Designing a minibinder against a VapC family toxin from Nitrospirales

The site on this type II toxin-antitoxin system toxin posed a mixed chemical problem. Its strands offered backbone groups needing hydrogen-bond partners, its helices offered greasy side chains to bury, and charged residues lay among both. A 76-residue minibinder had to accommodate all of these at once.

Target sequence: MIKEGWLAVVQPPHWLAEVAAVIARLDPGRARRAVSLLDALELPVITDSEVYQKACDLSASLAPHVFDTLYHAVALYEPGTVLITADERYYRQAHTIGRIVRLHDFVPSAR

Starting binder: MKKKKKKENEEFLRFLLKLADHRFIALVVKEPEKSNEKSSAFVMVIILLARFKETGNESYFRLALALWERLEEEFQ

This is the structural model for those sequences.
């Protein structure tokens, strides 16, 4: 049973730009509409410099580029959050740090 | 009945399936202090698409499509 309104999403500052870059490369004919729909979700963005600093620390210790580690940095910065990711390589490198779950393993709260 | 809108939504969801392995399918989630139907619906669409990709069960795709259609109506 799906509980309405049970999840909030918060993102790093470049999340939409990353999606736009991918869409523009893979399917340029859909990019404008796809970005418009995703922007209409109005997902909050965290811009604190501490998030950027953490993202740099993760990149230095684990090797992935900062664009990848920014998502995990947001999760580590914002209380009560977890990163849901489809990036299997990043997950394998970073899962012991915590606050990260694979998209395939994520189970919505079953209250 | 307008088949064109439904076909456009199906094409969009199949495009999201193509993007499932890219880093933009990286969502930082938490339990909200208040109800957040847009975020919840979007996360559920993504989860259902992942389940369809994993299992091949078309029912997951059809649920994702129905949920996305309801979400899109709220944008209008």
């Amino acid at each position: 049973m799906i509980k309405e309104g049970w999840l909030a999403v918060v993102q790093p500052p470049h999340w939409l730009a990353e999606v736009a870059a991918v869409i523009a490369r893979l399917d340029p004919g859909r990019a404008r509409r796809a970005v418009s729909l995703l922007d209409a979700l109005e997902l909050p963005v965290i811009t604190d410099s501490e998030v950027y600093q953490k993202a740099c620390d993760l990149s230095a210790s684990l090797a992935p580029h900062v664009f990848d580690t920014l998502y995990h940095a947001v999760a580590l910065y914002e209380p009560g959050t977890v990163l849901i990711t489809a990036d299997e390589r990043y997950y394998r490198q970073a899962h012991t740090i915590g606050r990260i779950v694979r998209l395939h393993d994520f189970v919505p709260s079953a209250r | 009945m307008k088949k064109k809108k439904k076909k456009e939504n199906e094409e969009f969801l199949r495009f999201l399936l193509k993007l499932a392995d890219h880093r933009f399918i990286a969502l930082v989630v938490k339990e909200p202090e208040k109800s957040n139907e847009k975020s919840s619906a979007f996360v559920m669409v993504i989860i259902l698409l992942a389940r369809f990709k994993e299992t091949g069960n078309e029912s997951y795709f059809r649920l994702a499509l129905a949920l996305w259609e309801r979400l899109e109506e709220e944008f209008q």

All structures and outcomes here were computed, with predicted complexes judged at their interface, and none was measured.

In the starting model, the binder's single strand paired with target backbone on both sides, around V10 and I84. Its first helix lay against the target's helices, and its second covered the target's L7, L41 and L103. Each step edited the template, meaning the best binder so far, and was compared with it. Edits always refer to binder residues.

Step 1 made E11Q, F24E, I25A and K30M, and the mutant should bind the target less avidly than the template. No reliable pose emerged, so the new contacts were unknown. The edits removed the charges that paired with the target's R30 and E78 and put an acid where phenylalanine had covered its V19. No single cause could be identified, and the template stayed.

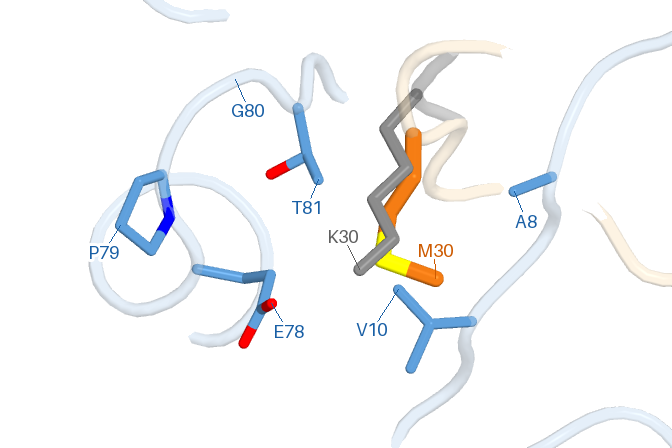
K30M near target A8, E78 and T81, with the old side chain gray, the new one orange and target residues blue. In every panel, a dashed line is a polar contact in that particular model; only those that persist from model to model count as bonds in the text.

Step 2 made E11N, E31S, N36D and S40T, which I read as a predicted gain for binding. In helix 2, threonine's extra methyl came with packing against the target's I2 and W6, while hydrogen bonds to the W6 and L7 backbone persisted. Asparagine in helix 1 still rested on the target's R30, so the old salt bridge seemed dispensable. All four edits entered the template.

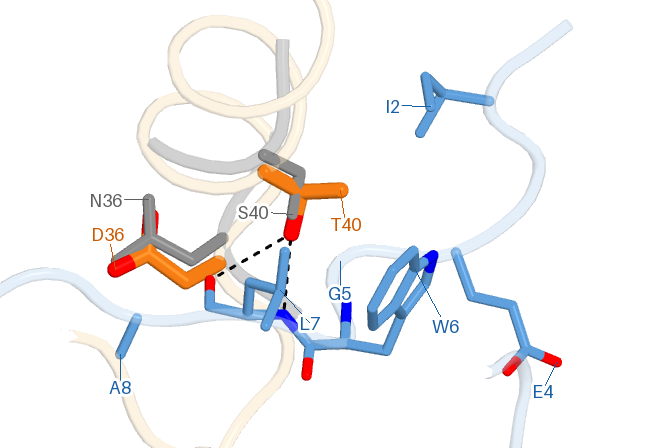
S40T and N36D beside target I2, G5, W6 and L7.

Step 3 made F15V and I25K, following which predicted binding was enhanced. The smaller valine in helix 1 kept contact with the target's I23 and met its R30 and A34. At the start of the strand, isoleucine had only paired with the target's A86 backbone. Lysine instead laid its aliphatic stem along the target's Y71 and T85 and formed salt bridges with E18 and D68, a good chemical match for an acidic patch. The strand's pairing also slid by one residue, so that binder position 27 took over the target's V10 from position 28. Both edits were kept.

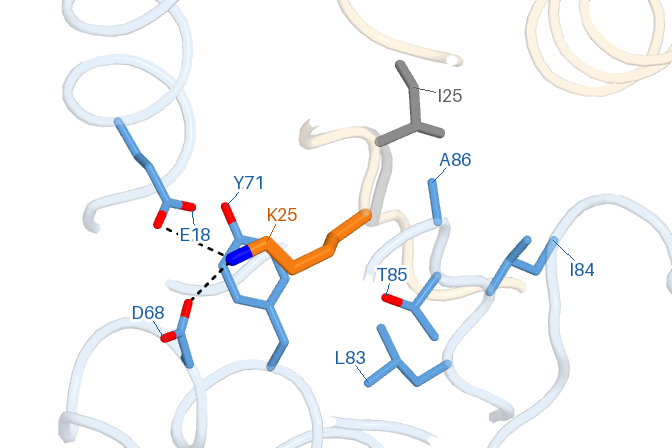
I25K among target E18, D68, Y71 and T85.

Step 4 made L16E, F42I, A50K and R51M, and this mutant should bind far less avidly than the template. It could not be placed with confidence. Charges had replaced nonpolar residues near the target's L38 and L103, and helix 2 had lost the ring covering the target's L38 and L41. Burying charge on such greasy surfaces was a plausible cause, though untested alone. The edits were dropped.

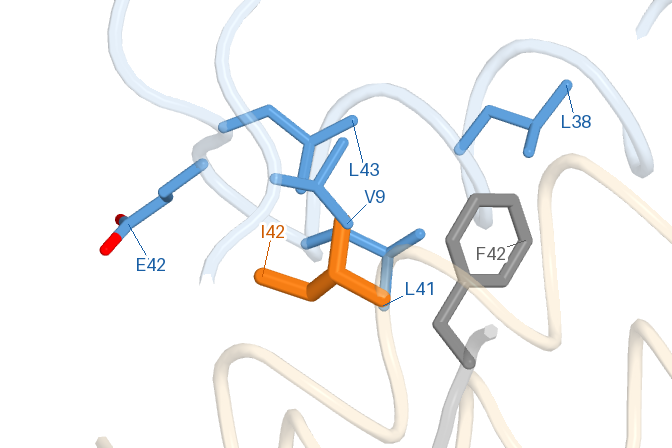
F42I near target L38, L41 and L43, with the variant laid onto the earlier design's pose.

Step 5 made L27I, to my eye a gain for predicted binding. This mid-strand side chain stayed in the pocket formed by the target's V10, Y71, V74, A75, T81 and L83, giving up only Q11. The contacts alone hardly explained the gain, but beta-branched residues favor strands, and isoleucine may have steadied the pairing. It joined the template.

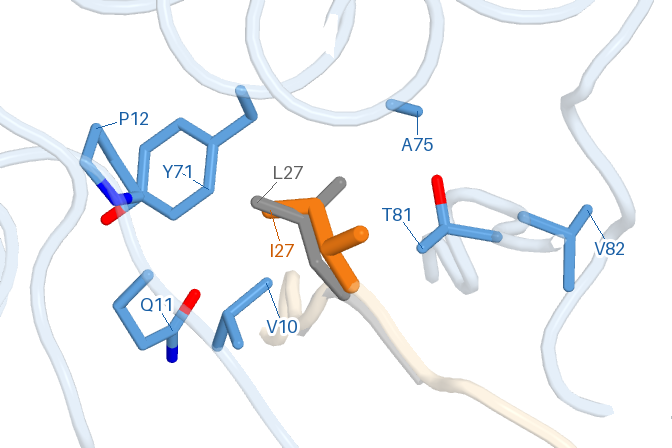
L27I beside target V10, Y71, A75 and T81.

Step 6 made R23G, V29A, E33S and F75I, after which modelled binding was enhanced. Glycine, in the loop before the strand, removed a positive charge near the target's R25, probably easing repulsion. Alanine kept valine's backbone pairing with the target's A8 and its contact with T81. S33 and I75 only grazed the target, while binder S31 and K34 settled onto the target's W6. The four were carried forward together.

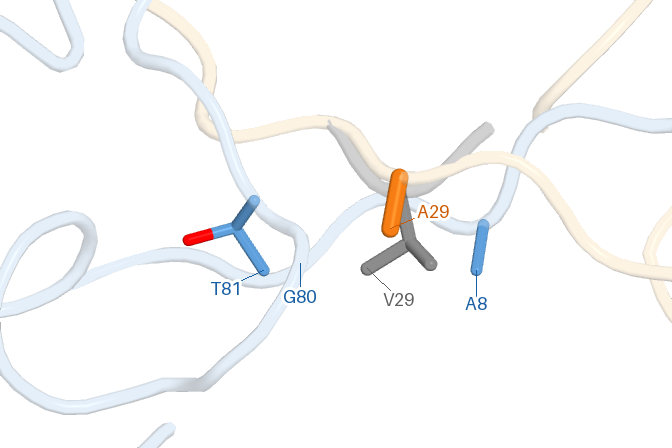
V29A next to target A8, G80 and T81.

Step 7 made N11Y, F24M, K30V and T40Y, giving a mutant expected to bind far less avidly than the template. The pose shifted, and V30 took over the site at the target's V82, I84 and F106 that binder V28 had held. Y11 lost the hydrogen bond to the target's R30, M24 the pairing with its A86, and Y40 the contacts with its W6 and L7 backbone. A new valine may have invited the strand to slip, or tyrosine may have been too large at position 40. None was kept.

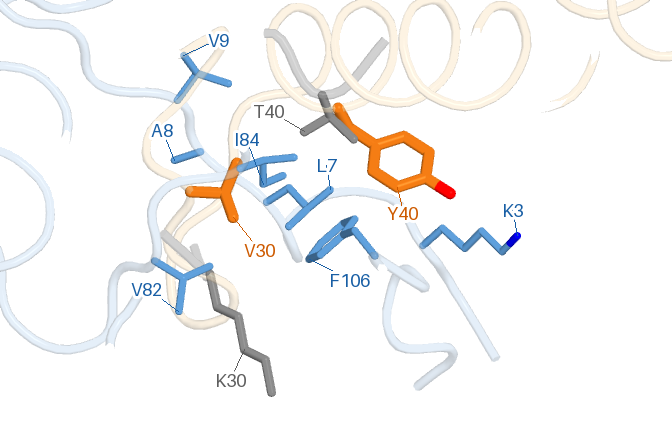
K30V and T40Y near target L7, V82, I84 and F106, with the old binder laid onto the new pose.

Step 8 made H22W and A29M, which I would call a non-event for predicted binding. Tryptophan at the end of helix 1 traded the target's L26 for its E18 and V22, and methionine made the same contacts as alanine. Extra bulk apparently bought nothing, and the template stayed.

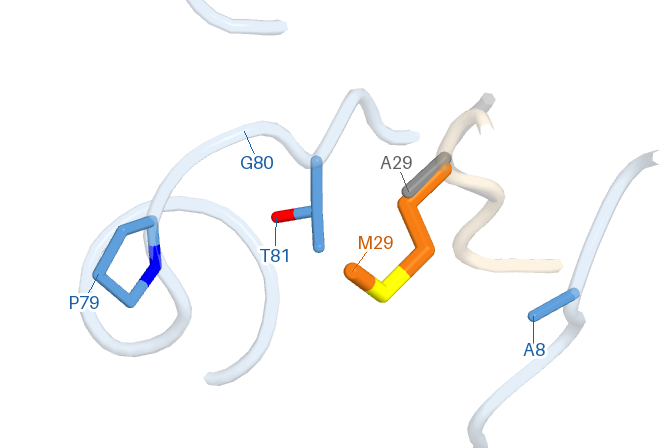
A29M near target A8, P79 and T81.

Step 9 made E54R, following which computed binding was essentially unaltered. Arginine in helix 2 leaned on the target's H104, which glutamate had only brushed, while binder R51 lost its hydrogen bond to the target's F106 backbone. This edge of the interface seemed to accept either charge. The edit was not adopted.

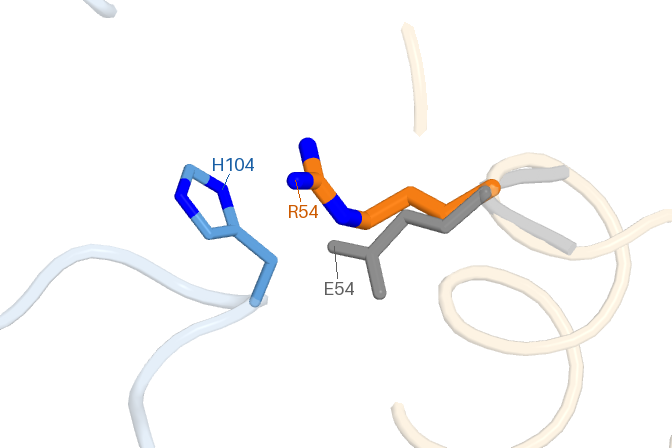
E54R beside target H104.

Step 10 made K30E and K34S, and the mutant should bind about as well as the template. Glutamate at the strand's end touched the target's L7 and hydrogen-bonded to its S109 backbone, whereas the short serine in the following loop lost lysine's contact with the target's W6. These changes may have cancelled or mattered little, and neither was kept.

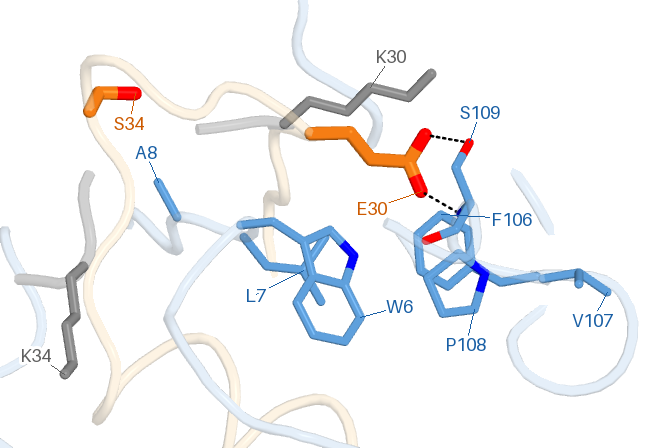
K30E and K34S near target W6, L7, A8 and S109.

Step 11 made A29G and R51M, in my view a predicted loss for binding. Glycine still paired with the target's A8 but had no side chain for T81, and methionine lost arginine's hydrogen bonds to the target's H104 and F106 backbone. The F106 bond had vanished harmlessly in steps 9 and 10, so I leaned toward blaming glycine, a poor strand former, though neither edit was isolated. Both were discarded.

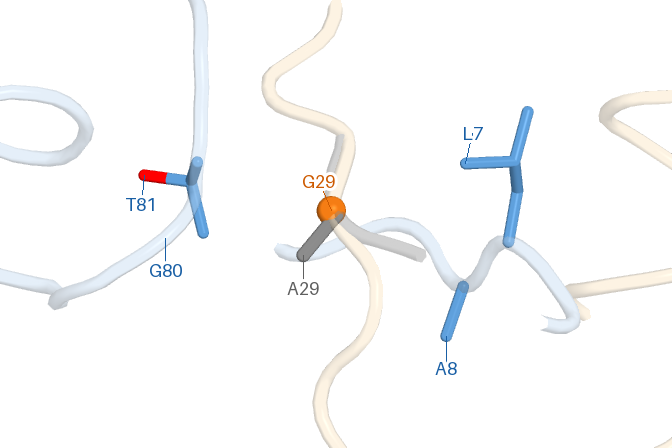
A29G next to target A8 and T81.

Step 12 made V28T and F42W, after which predicted binding was reduced. Threonine kept the strand's contacts with the target's V82, I84 and F106 and added a hydrogen bond to its A8 backbone. Tryptophan added the target's L43 to L38 and L41. The contacts thus did not explain the loss, although a hydroxyl in a greasy site or an oversized ring could have been costly. The template stayed.

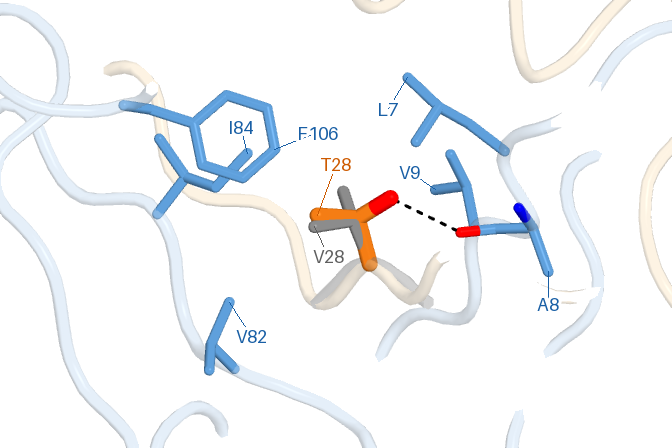
V28T among target A8, V82, I84 and F106.

Step 13 made A20I and S39R, and this mutant should bind more avidly than the template. Isoleucine in helix 1 packed against the target's L103, which alanine had scarcely reached. In helix 2, arginine gave up serine's hydrogen bond to the target's L7 backbone but stretched across its V9, L43 and P44 and bonded to the E42 backbone. Both longer side chains seemed to fill unused space, and both entered the template.

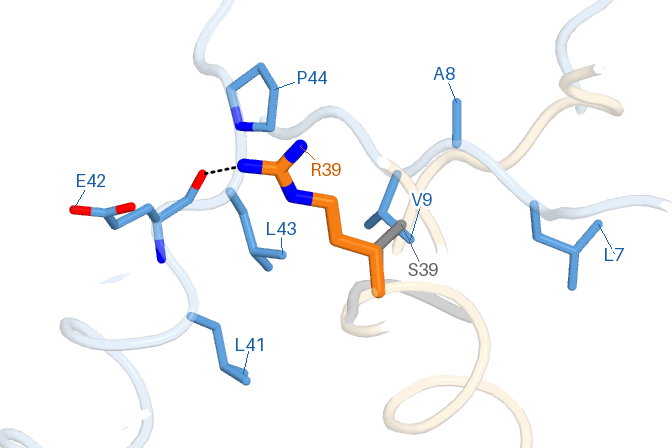
S39R beside target V9, E42, L43 and P44.

Step 14 made E69I, which I see as a non-event for modelled binding. Neither side chain at this helix 3 position made lasting contact with the target, and the edit was left out.

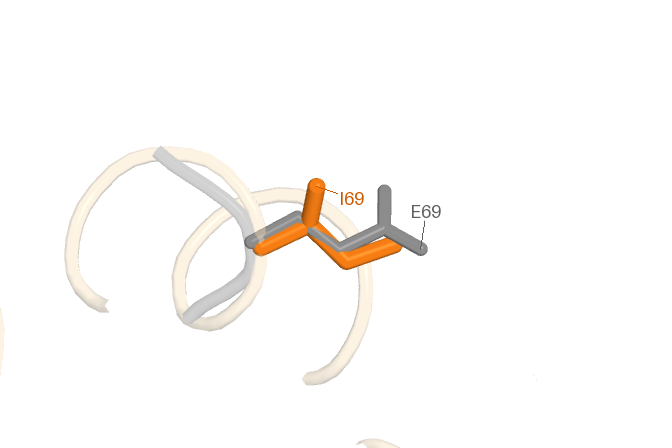
E69I, with no target residue close enough to be drawn.

Step 15 made M44E, following which predicted binding was about the same. Methionine in helix 2 had skimmed the target's M1, I2 and P108, and glutamate formed a salt bridge with its K3. An ion pair at a probably exposed chain end may be worth little, and the template was unchanged.

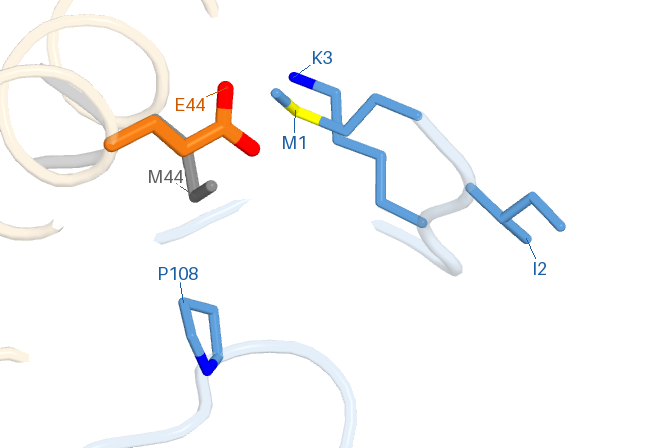
M44E near target M1, I2, K3 and P108.

Step 16 made V43I and I47V, and the mutant should bind much as the template did. In helix 2, the larger I43 added the target's V9 and I84 to L7, while the smaller V47 kept the target's P108 but lost F106. Packing gained at one turn may have offset packing lost at the next. Neither edit was retained.

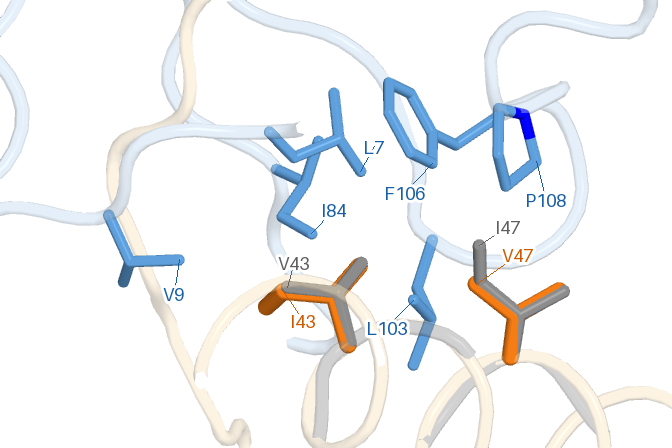
V43I and I47V against target L7, V9, I84, F106 and P108.

Step 17 made R14L, K25W, E37D and V43T, as I see it a large predicted loss for binding. Positions 14, 37 and 43 kept their contacts. Tryptophan, however, gave up lysine's salt bridges with the target's D68 and D87 and turned toward its V19 and L38. It paired with the target's A86 as isoleucine once had, suggesting that the strand had slid back to its starting register. K25W was the likeliest cause, and the set was dropped.

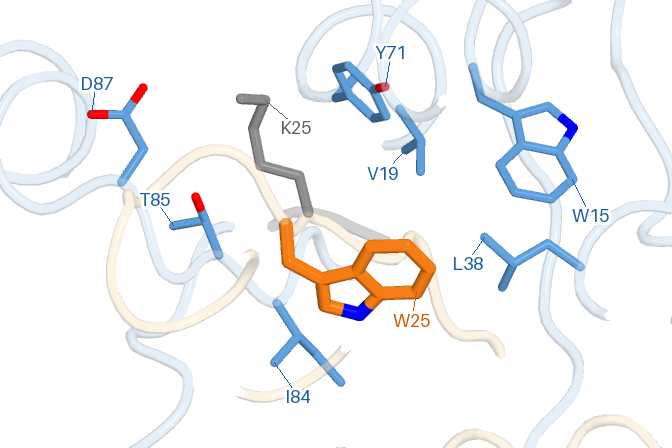
K25W among target V19, L38, Y71 and D87.

Step 18 made N11Q, after which computed binding was essentially unaltered. Glutamine still lay against the target's R30 but lost the hydrogen bond, while binder E8 gained a salt bridge with the target's R33. Either amide seemed adequate, and asparagine stayed.

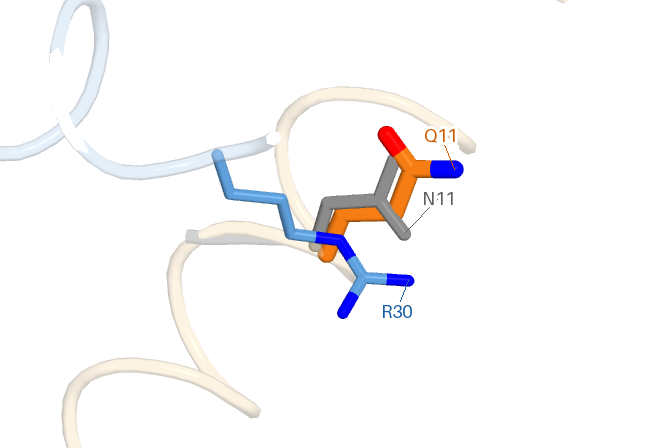
N11Q beside target R30.

Step 19 made G23Y, V28F, T40I and L48V, a mutant expected to bind far less avidly than the template. Tyrosine reached the target's V22, phenylalanine added its V9 to I84 and F106, and position 48 remained out of contact. Isoleucine lost threonine's hydrogen bond to the target's L7 backbone. That loss, crowding under the strand or a stiffer loop without glycine could each have contributed. The edits were discarded.

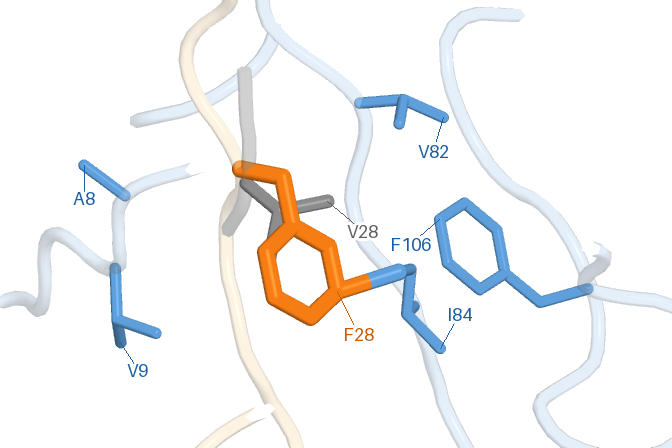
V28F among target V9, V82, I84 and F106.

The best design was the template left by step 13, which combined the edits of steps 2, 3, 5, 6 and 13. It had a confidently modelled interface and was predicted to bind far better than the start.

Final binder: MKKKKKKENENFLRVLLKLIDHGFKAIVAKSPSKSDEKRTAFVMVIILLARFKETGNESYFRLALALWERLEEEIQ

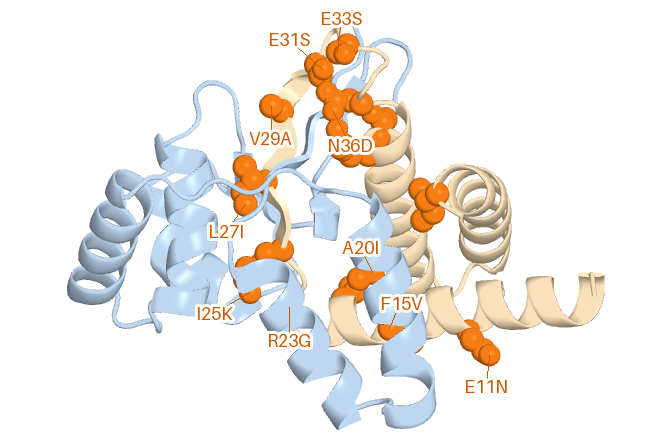
The whole final complex, with the target pale blue, the binder pale orange and side chains that differ from the start as orange spheres.

Overall, the predictions favored a binder whose residues 24 to 31 paired with the target's backbone, at A86, I84 and V82 on one side and V10, A8 and W6 on the other. Along this stretch they favored lysine at binder position 25 for the target's acidic D68 and D87, isoleucine at 27 for the pocket by its Y71, and valine at 28 against its I84 and F106. Alanine sufficed at 29, and glycine suited the loop at 23. Around the strand, the preferred design had nonpolar residues at 15, 20, 42 and 50 for the target's I23, L38, L41 and L103, a long arginine at 39 and a small hydroxyl side chain at 40. Binder positions 11, 44, 54 and 69 tolerated change.

The predictions disfavored variants that put charge against the greasy patches, bulk or polarity at 28, glycine at 29, or larger side chains at 40, as well as those that moved the strand out of this register. Only L27I was a predicted gain in isolation, so the other preferences remain inferences from grouped edits.